The target is an antitoxin SocA-like Panacea domain-containing protein from Cyanophyceae.

Target sequence: MSDLKSIIKYIVSRYPKKTKLSKIRLIKIIYLADWRSAIVRGKQITSIKWKFGDCGLEPDVNIELPEKKDFGFLVEHLSLSQEDKEVLDHAMKTSAEKNWAEFVSIVYSTYPILNQNSSEAKEFDLIQLANLYKDMKNEQMQRDKTLFDTDFGIRLE

Starting minibinder sequence: DDDDDDDEEIEIILDNFKRILSSLGVSSSLRNKLAKKFKKKLKKENKKSARKLFKKLLSGKKVSKKLIIALLKDLFDDDDEDVKKVIKEIQ

Predicted starting complex, target first:
Amino acid sequence: MSDLKSIIKYIVSRYPKKTKLSKIRLIKIIYLADWRSAIVRGKQITSIKWKFGDCGLEPDVNIELPEKKDFGFLVEHLSLSQEDKEVLDHAMKTSAEKNWAEFVSIVYSTYPILNQNSSEAKEFDLIQLANLYKDMKNEQMQRDKTLFDTDFGIRLE
Amino acid sequence: DDDDDDDEEIEIILDNFKRILSSLGVSSSLRNKLAKKFKKKLKKENKKSARKLFKKLLSGKKVSKKLIIALLKDLFDDDDEDVKKVIKEIQ
Repeated sequence: MSDLKSIIKYIVSRYPKKTKLSKIRLIKIIYLADWRSAIVRGKQITSIKWKFGDCGLEPDVNIELPEKKDFGFLVEHLSLSQEDKEVLDHAMKTSAEKNWAEFVSIVYSTYPILNQNSSEAKEFDLIQLANLYKDMKNEQMQRDKTLFDTDFGIRLE
Repeated sequence: DDDDDDDEEIEIILDNFKRILSSLGVSSSLRNKLAKKFKKKLKKENKKSARKLFKKLLSGKKVSKKLIIALLKDLFDDDDEDVKKVIKEIQ
């Protein structure tokens, strides 16, 4: 697991459209990286306990966008594994290539959020949810491989 | 991408959006106003892939009040008076 401060510094330093990076976009990028890491690697890159509460997607820690003067950090000095960088780069690319409404639709279509049916806000067990998503995907891919987006665990049907 | 195809898909999304708001008690006047604002976002900014995702997201019978409120807060300005009124009517 990587230090959240290092992850935030990595994102703000490498995000292609720095003037378009907001706090709410930053939070969603980190969520998608955690979710993709759960699918691909069986673990989160952060220790954040995510839930879908009254204000939507909620991390259990305060995530703030650093001041713009801090956006130029030298990323090679950050203690991040190559595997953590890969899921962060993927999430950042997805965010930067999509307009806001499109990016929001991707986040809300991820299995943890769509699988949330309870009126009570509960912490996502992203590892368990990733295993459930993979089991469901494998069962249904015997019939139709186009039902699922493999990048972020989105069921397209 | 043909304007006729885009318009048809957008109208499906808007119909589902209004149906959900209606089921949550939002007045016809307010849900029509919000649908007009959402239409502008769908036409101006979205690619076909985003429209497919919204179509799927809003076509489900399991679209919760919590999800709609969060979506409205993410998609629209915090100080939009029509959005504020809709969220109050849902709550």

All structures here are computed, and every statement about binding comes from a prediction rather than a measurement.

## Trial 1: Asn46His

With Asn46His, predicted binding is unchanged. Neither side chain makes a lasting contact with the target from this binder loop, and the starting sequence remains the working design.

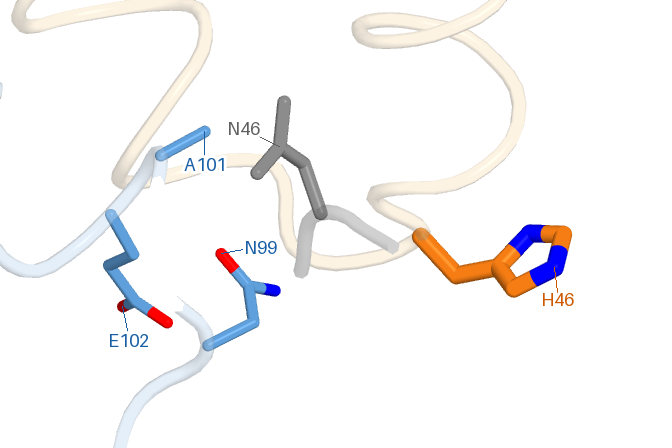
Asn46His near target Asn99, Ala101 and Glu102, with the old side chain gray, the new one orange and target residues blue. These views use one predicted model apiece and draw its polar contacts as dashes; only those that persist from model to model count as bonds in the text.

## Trial 2: Ser49Glu

Ser49Glu leaves the modelled interface about as good as before. In binder helix 3, serine only grazes target Glu102, and glutamate finds no stable partner. Binder Glu45 also loses its packing against target Asn99, at no evident cost. The mutation is not kept.

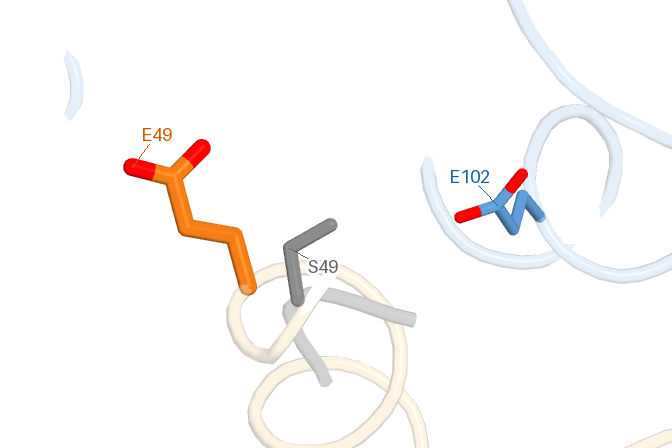
Ser49Glu beside target Glu102.

## Trial 3: Lys62Gln

Lys62Gln is expected to have little effect on affinity and is set aside. The loop lysine brushes target Asn117 and glutamine does not, so that contact appears dispensable.

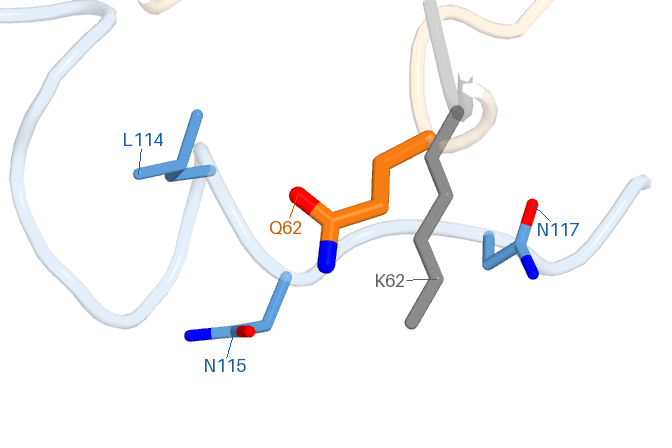
Lys62Gln near target Leu114, Asn115 and Asn117.

## Trial 4: Lys47Glu and Lys62Asn

With Lys47Glu and Lys62Asn together, the modelled interface improves. The contacts do not explain why. In one binder loop, Glu47 replaces a faint contact with target Glu102 by a nearby like charge, normally unfavorable. In another, Asn62 loses the touch on target Asn117. Neither mutation can be credited separately, and both enter the working design.

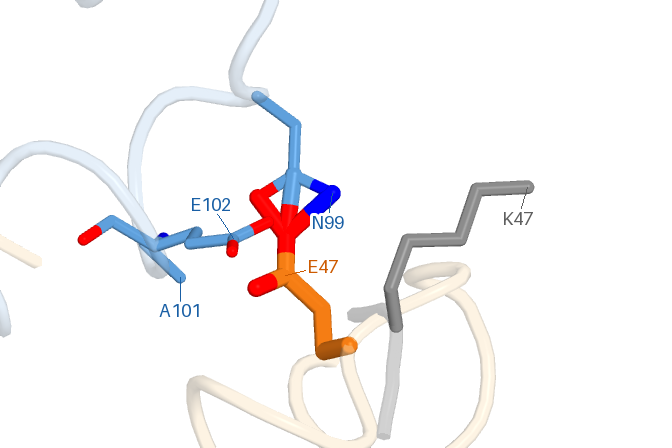
Lys47Glu near target Asn99, Ala101 and Glu102.

## Trial 5: Ala70Val

The Ala70Val variant is predicted to bind much more weakly. In binder helix 4, Ala70 packs against target Phe52 and Tyr108, and its backbone hydrogen-bonds to that tyrosine. Valine keeps the packing and reaches target Gly56, but the hydrogen bond disappears. The space probably suits a methyl group and little more, so alanine stays.

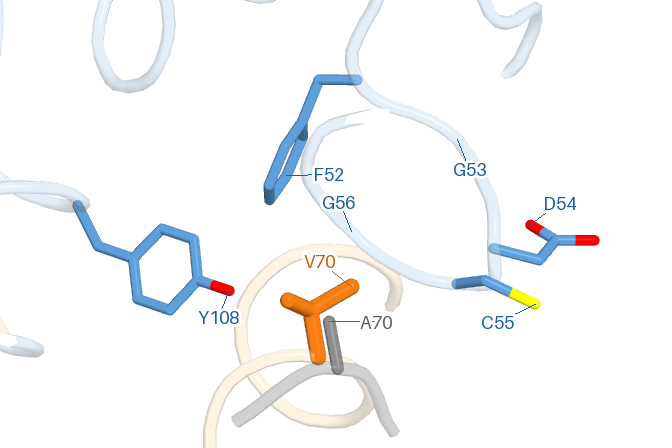
Ala70Val among target Phe52, Gly56 and Tyr108.

## Trial 6: Leu57Thr and Leu71Ile

Combining Leu57Thr with Leu71Ile greatly reduces predicted binding. The leucines, in binder helices 3 and 4, both pack against target Tyr108, whereas the variant cannot be placed reliably on the target. Threonine offers less nonpolar surface, and both replacements branch close to the backbone, which may disturb the fit. Either could be responsible, and both are discarded.

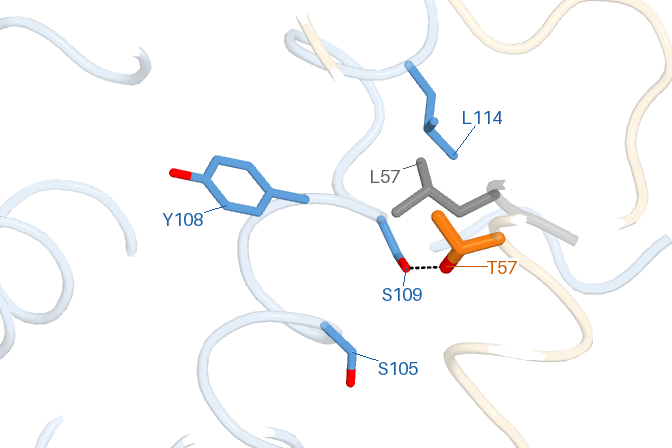
Leu57Thr near target Ser105, Tyr108, Ser109 and Leu114.

## Trial 7: Phe54Tyr and Ala70Leu

Phe54Tyr with Ala70Leu makes the binder far less likely to bind, by the model, and is rejected. Phe54 in helix 3 rests on target Ala101 and Ser105, but the variant has no dependable binding position from which to read new contacts. Crowding by Leu70 would agree with the valine result, although the added hydroxyl of Tyr54 may also matter.

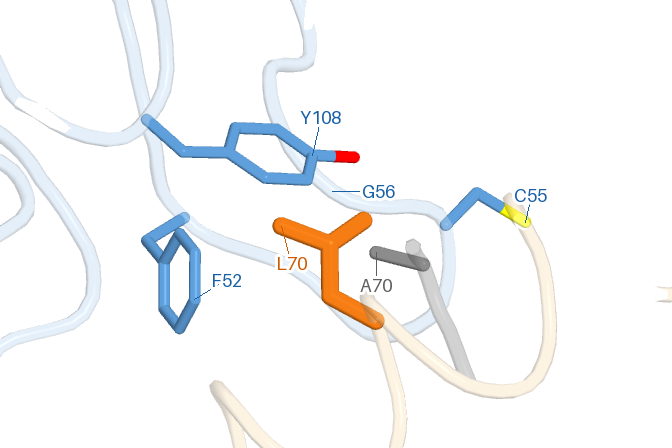
Ala70Leu among target Phe52, Cys55, Gly56 and Tyr108.

## Trial 8: Glu45Arg and Leu71Met

When Glu45Arg accompanies Leu71Met, the modelled interface deteriorates. Arginine loses the marginal contacts that the loop glutamate makes with target Asn99 and Ala101. Methionine, like leucine, packs against target Tyr108, though perhaps less snugly. The cause cannot be assigned, and the working design stands.

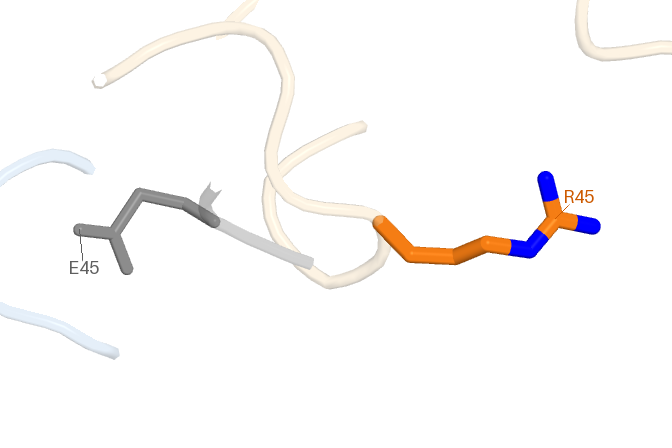
Glu45Arg, with the old binder laid onto the new pose and no target residue close enough to be drawn.

## Trial 9: Glu45Met

Glu45Met is expected to enhance affinity greatly. Where glutamate only skims target Asn99 and Ala101, methionine packs against target Ala101 and Glu102. A flexible nonpolar chain plausibly covers the alanine better, while removing a negative charge near the target's glutamate.

Elsewhere, binder Leu53 gains packing on target Ser109, and binder Lys66 hydrogen-bonds to target Gln116 and the backbone of Ser118, although binder Phe54 leaves target Ala101. Met45 joins the working design.

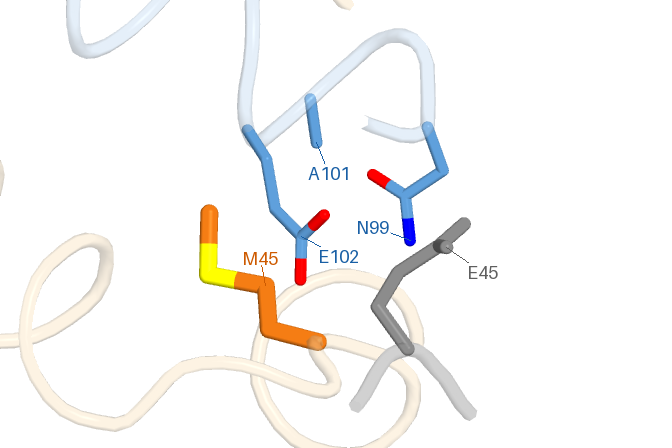
Glu45Met beside target Asn99, Ala101 and Glu102.

## Trial 10: Leu57Ile and Leu67Phe

The variant carrying Leu57Ile and Leu67Phe is predicted to bind more tightly. Both leucines pack only on target Tyr108. Ile57 keeps that contact, adds target Ser105 and makes a backbone hydrogen bond to target Asn117. Phe67, in helix 4, spreads across target Phe52, Tyr108, Ile113, Leu114, Gln116 and Asn117.

A broad ring should suit this largely nonpolar patch, but its share of the gain is not isolated. Both mutations are carried forward.

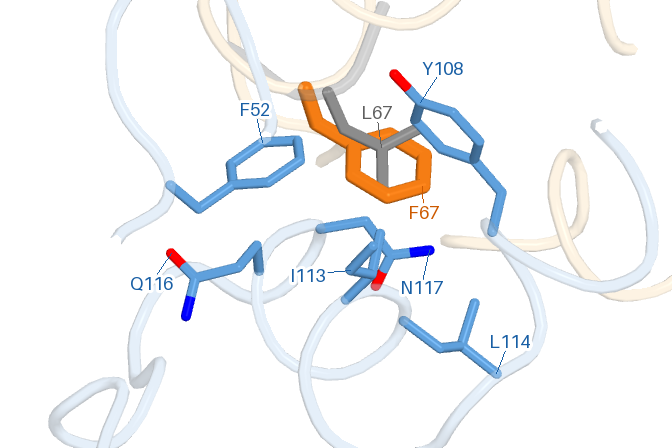
Leu67Phe against target Phe52, Tyr108, Ile113, Leu114, Gln116 and Asn117.

## Trial 11: Ser49Gln and Leu53Asn

After Ser49Gln and Leu53Asn, predicted binding is essentially unchanged. Binder position 49 has no steady partner before or after. Leu53, in helix 3, packs on target Ser105, Ile106 and Ser109; asparagine gives up the isoleucine but hydrogen-bonds to Ser105. The polar gain may offset the lost packing. Neither mutation is adopted.

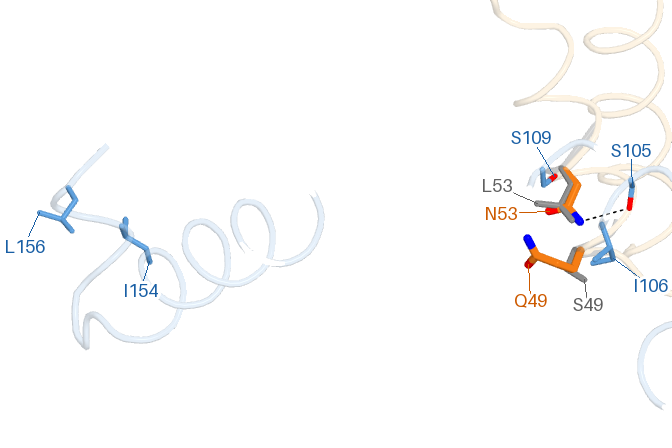
Leu53Asn and Ser49Gln, with target Ser105, Ile106 and Ser109.

## Trial 12: Lys56Arg and Lys66Asn

Lys56Arg with Lys66Asn is about as likely to bind as the working design, by the model. In helix 3, Arg56 retains lysine's contacts with target Leu114 and Glu157 and adds a backbone-directed hydrogen bond to target Arg155, whose like charge remains close. In helix 4, Asn66 trades target Phe52 and Gln116 for Asp54 and Ser119. Gains and losses seem to balance, and both lysines stay.

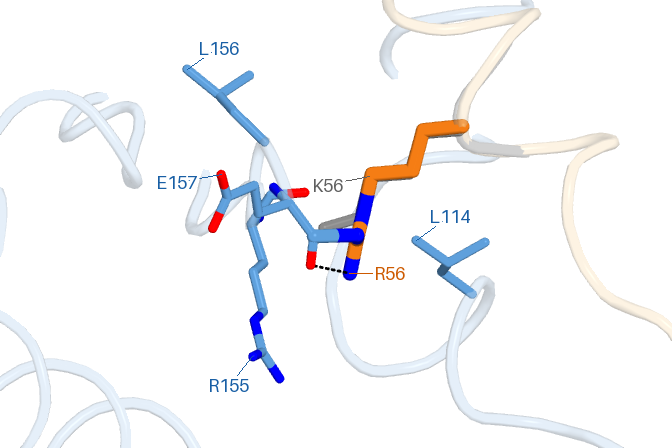
Lys56Arg near target Leu114, Arg155, Leu156 and Glu157.

## Trial 13: Ala70Glu and Leu75Met

Ala70Glu and Leu75Met together are expected to reduce affinity sharply. Met75, in helix 4, preserves leucine's packing on target Ala101 and Val104. Glu70 keeps the backbone hydrogen bond to target Tyr108, but its packing shifts from target Phe52 and Tyr108 to Cys55 and Gly56. A long, charged side chain in alanine's place is the likelier cause, though this is unproven. The pair is dropped.

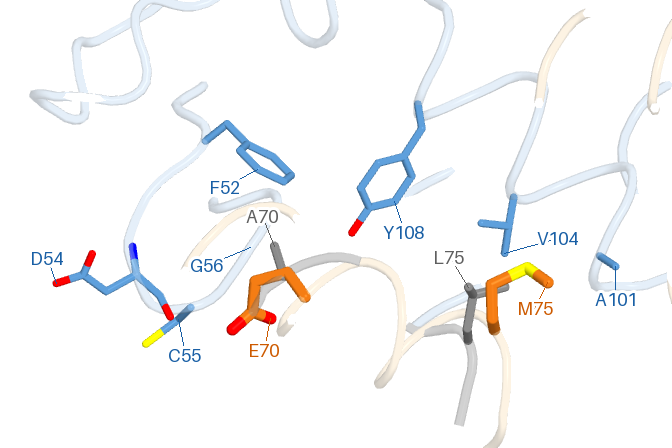
Ala70Glu and Leu75Met, with target Phe52, Cys55, Gly56, Ala101, Val104 and Tyr108.

## Trial 14: Ala70Asn and Leu75Ala

With Ala70Asn and Leu75Ala, predicted binding is reduced. Asn70 hydrogen-bonds to the backbone of target Gly53 and Gly56 but no longer packs on target Tyr108. Ala75 gives up leucine's packing and only grazes target Trp100 and Val104. The new hydrogen bonds apparently fail to repay these losses, and neither mutation is retained.

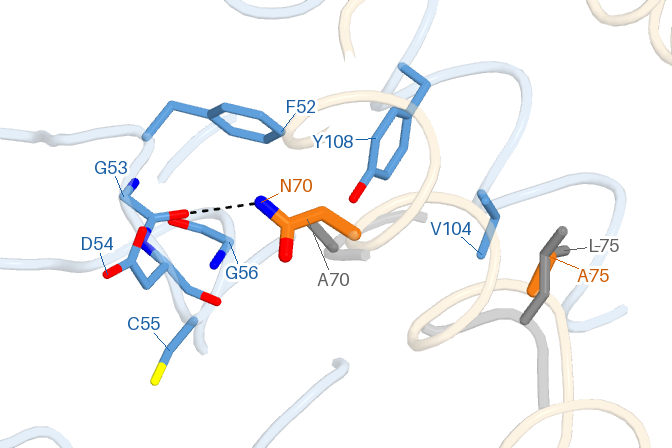
Ala70Asn and Leu75Ala, with target Phe52, Gly53, Gly56, Val104 and Tyr108.

## Trial 15: Glu47Arg and Ala50Ile

Glu47Arg plus Ala50Ile leaves predicted binding about level. In the working design, Glu47 now forms a salt bridge with target Lys98 while lying near target Glu102. Arginine reverses this, pairing with Glu102 and lying near Lys98, so either charge meets both attraction and repulsion.

In helix 3, Ile50 extends alanine's packing on target Glu102 to Lys98 and Ile106, but binder Leu53 loses target Ser105 and binder Lys56 loses target Glu157. The working design is kept.

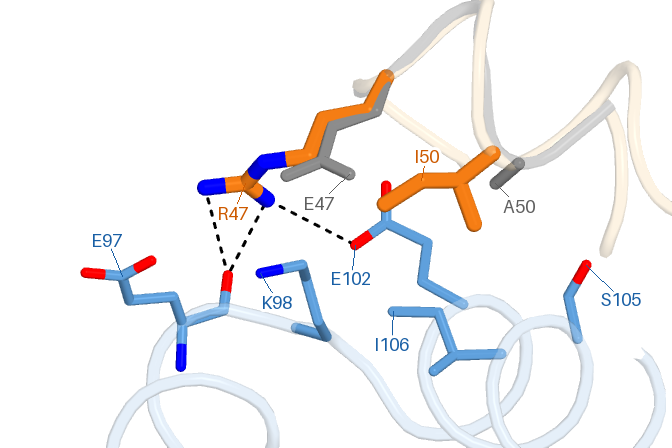
Glu47Arg and Ala50Ile near target Glu97, Lys98, Glu102, Ser105 and Ile106.

## Trial 16: Phe67Tyr and Ala70Lys

On introducing Phe67Tyr and Ala70Lys, the modelled interface deteriorates severely. Both original residues pack against target Phe52 and Tyr108, and the model finds no convincing placement for the variant. Lysine probably overfills alanine's space, while the tyrosine hydroxyl may be awkward in a nonpolar patch. Their effects cannot be separated, and both are rejected.

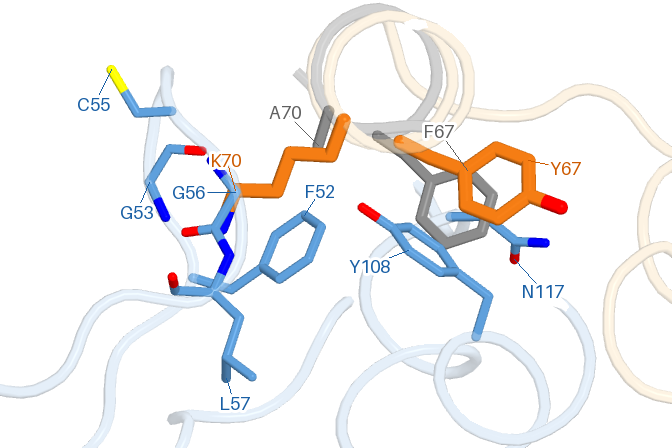
Phe67Tyr and Ala70Lys near target Phe52, Gly56 and Tyr108, with the variant laid onto the earlier design's pose.

## Trial 17: Leu53Asn

Leu53Asn alone is expected to leave affinity much the same. Asparagine again exchanges packing on target Ile106 for a hydrogen bond to target Ser105, and binder Lys56 loses target Glu157. A surface bearing serine hydroxyls appears to accept either chemistry. Leucine stays.

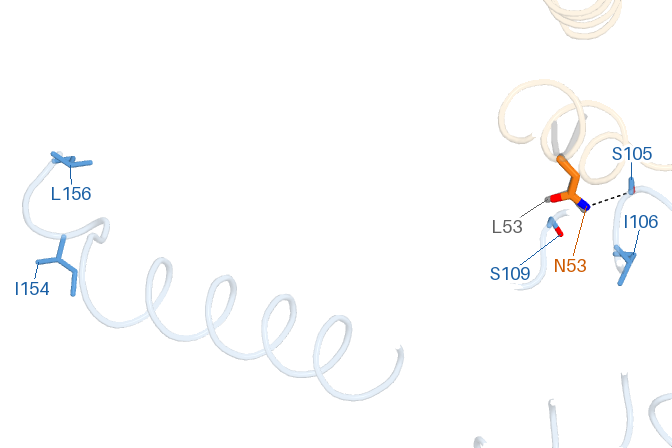
Leu53Asn beside target Ser105, Ile106 and Ser109.

## Trial 18: Glu47Asn and Ser64His

For Glu47Asn with Ser64His, predicted binding is about the same. Asn47 keeps its backbone hydrogen bond to target Glu102 while shedding both the salt bridge and the repulsion. In the loop before helix 4, Ser64 hydrogen-bonds to the backbone of target Gln116; histidine instead makes a backbone hydrogen bond with target Asn117 and packs on target Ser118 and Ser119. These exchanges bring no net gain and are not kept.

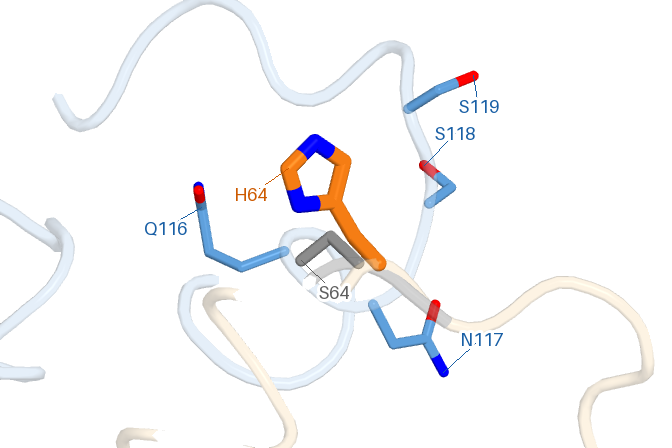
Ser64His near target Gln116, Asn117, Ser118 and Ser119.

## The final design and the target's preferences

The best design is the one from trial 10, carrying Glu45Met, Lys47Glu, Leu57Ile, Lys62Asn and Leu67Phe. It is predicted to bind much more tightly than the starting sequence, with a confidently modelled interface.

Final sequence: DDDDDDDEEIEIILDNFKRILSSLGVSSSLRNKLAKKFKKKLKKMNEKSARKLFKKILSGKNVSKKFIIALLKDLFDDDDEDVKKVIKEIQ

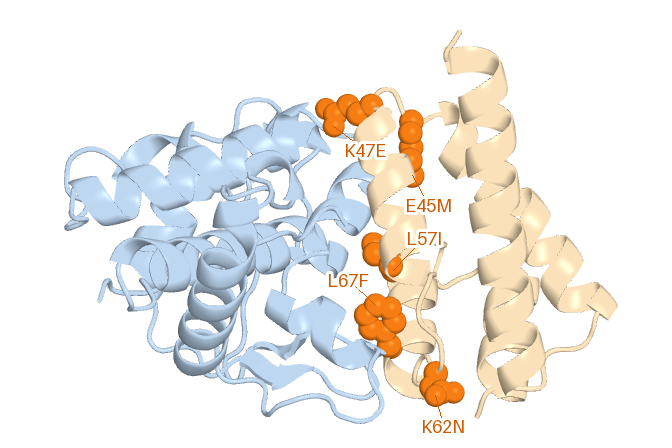
The whole final complex, with the target pale blue, the binder pale orange and the side chains that differ from the start as orange spheres.

The predictions favor nonpolar packing around target Tyr108, supplied by binder Ile57, Phe67, Ala70 and Leu71. Position 70 appears to need a small side chain: every variant with a larger one fares worse in the model, though only valine is tested alone. An aromatic ring at 67, paired with isoleucine at 57, suits the patch extending toward target Ile113 and Leu114.

Around target Ala101, the model favors methionine at binder position 45, with Leu75 covering target Ala101 and Val104. Binder Asp74 forms a salt bridge with target Lys28 and a hydrogen bond to target Tyr108, but its importance is untested.

Binder positions 46, 47, 49, 50, 53, 56, 62, 64 and 66 appear more tolerant, and extra contacts there do not reliably improve predicted binding. The predictions argue against enlarging Ala70 and, less certainly because the mutations come in pairs, against making position 57 polar, replacing Leu71 or shortening Leu75.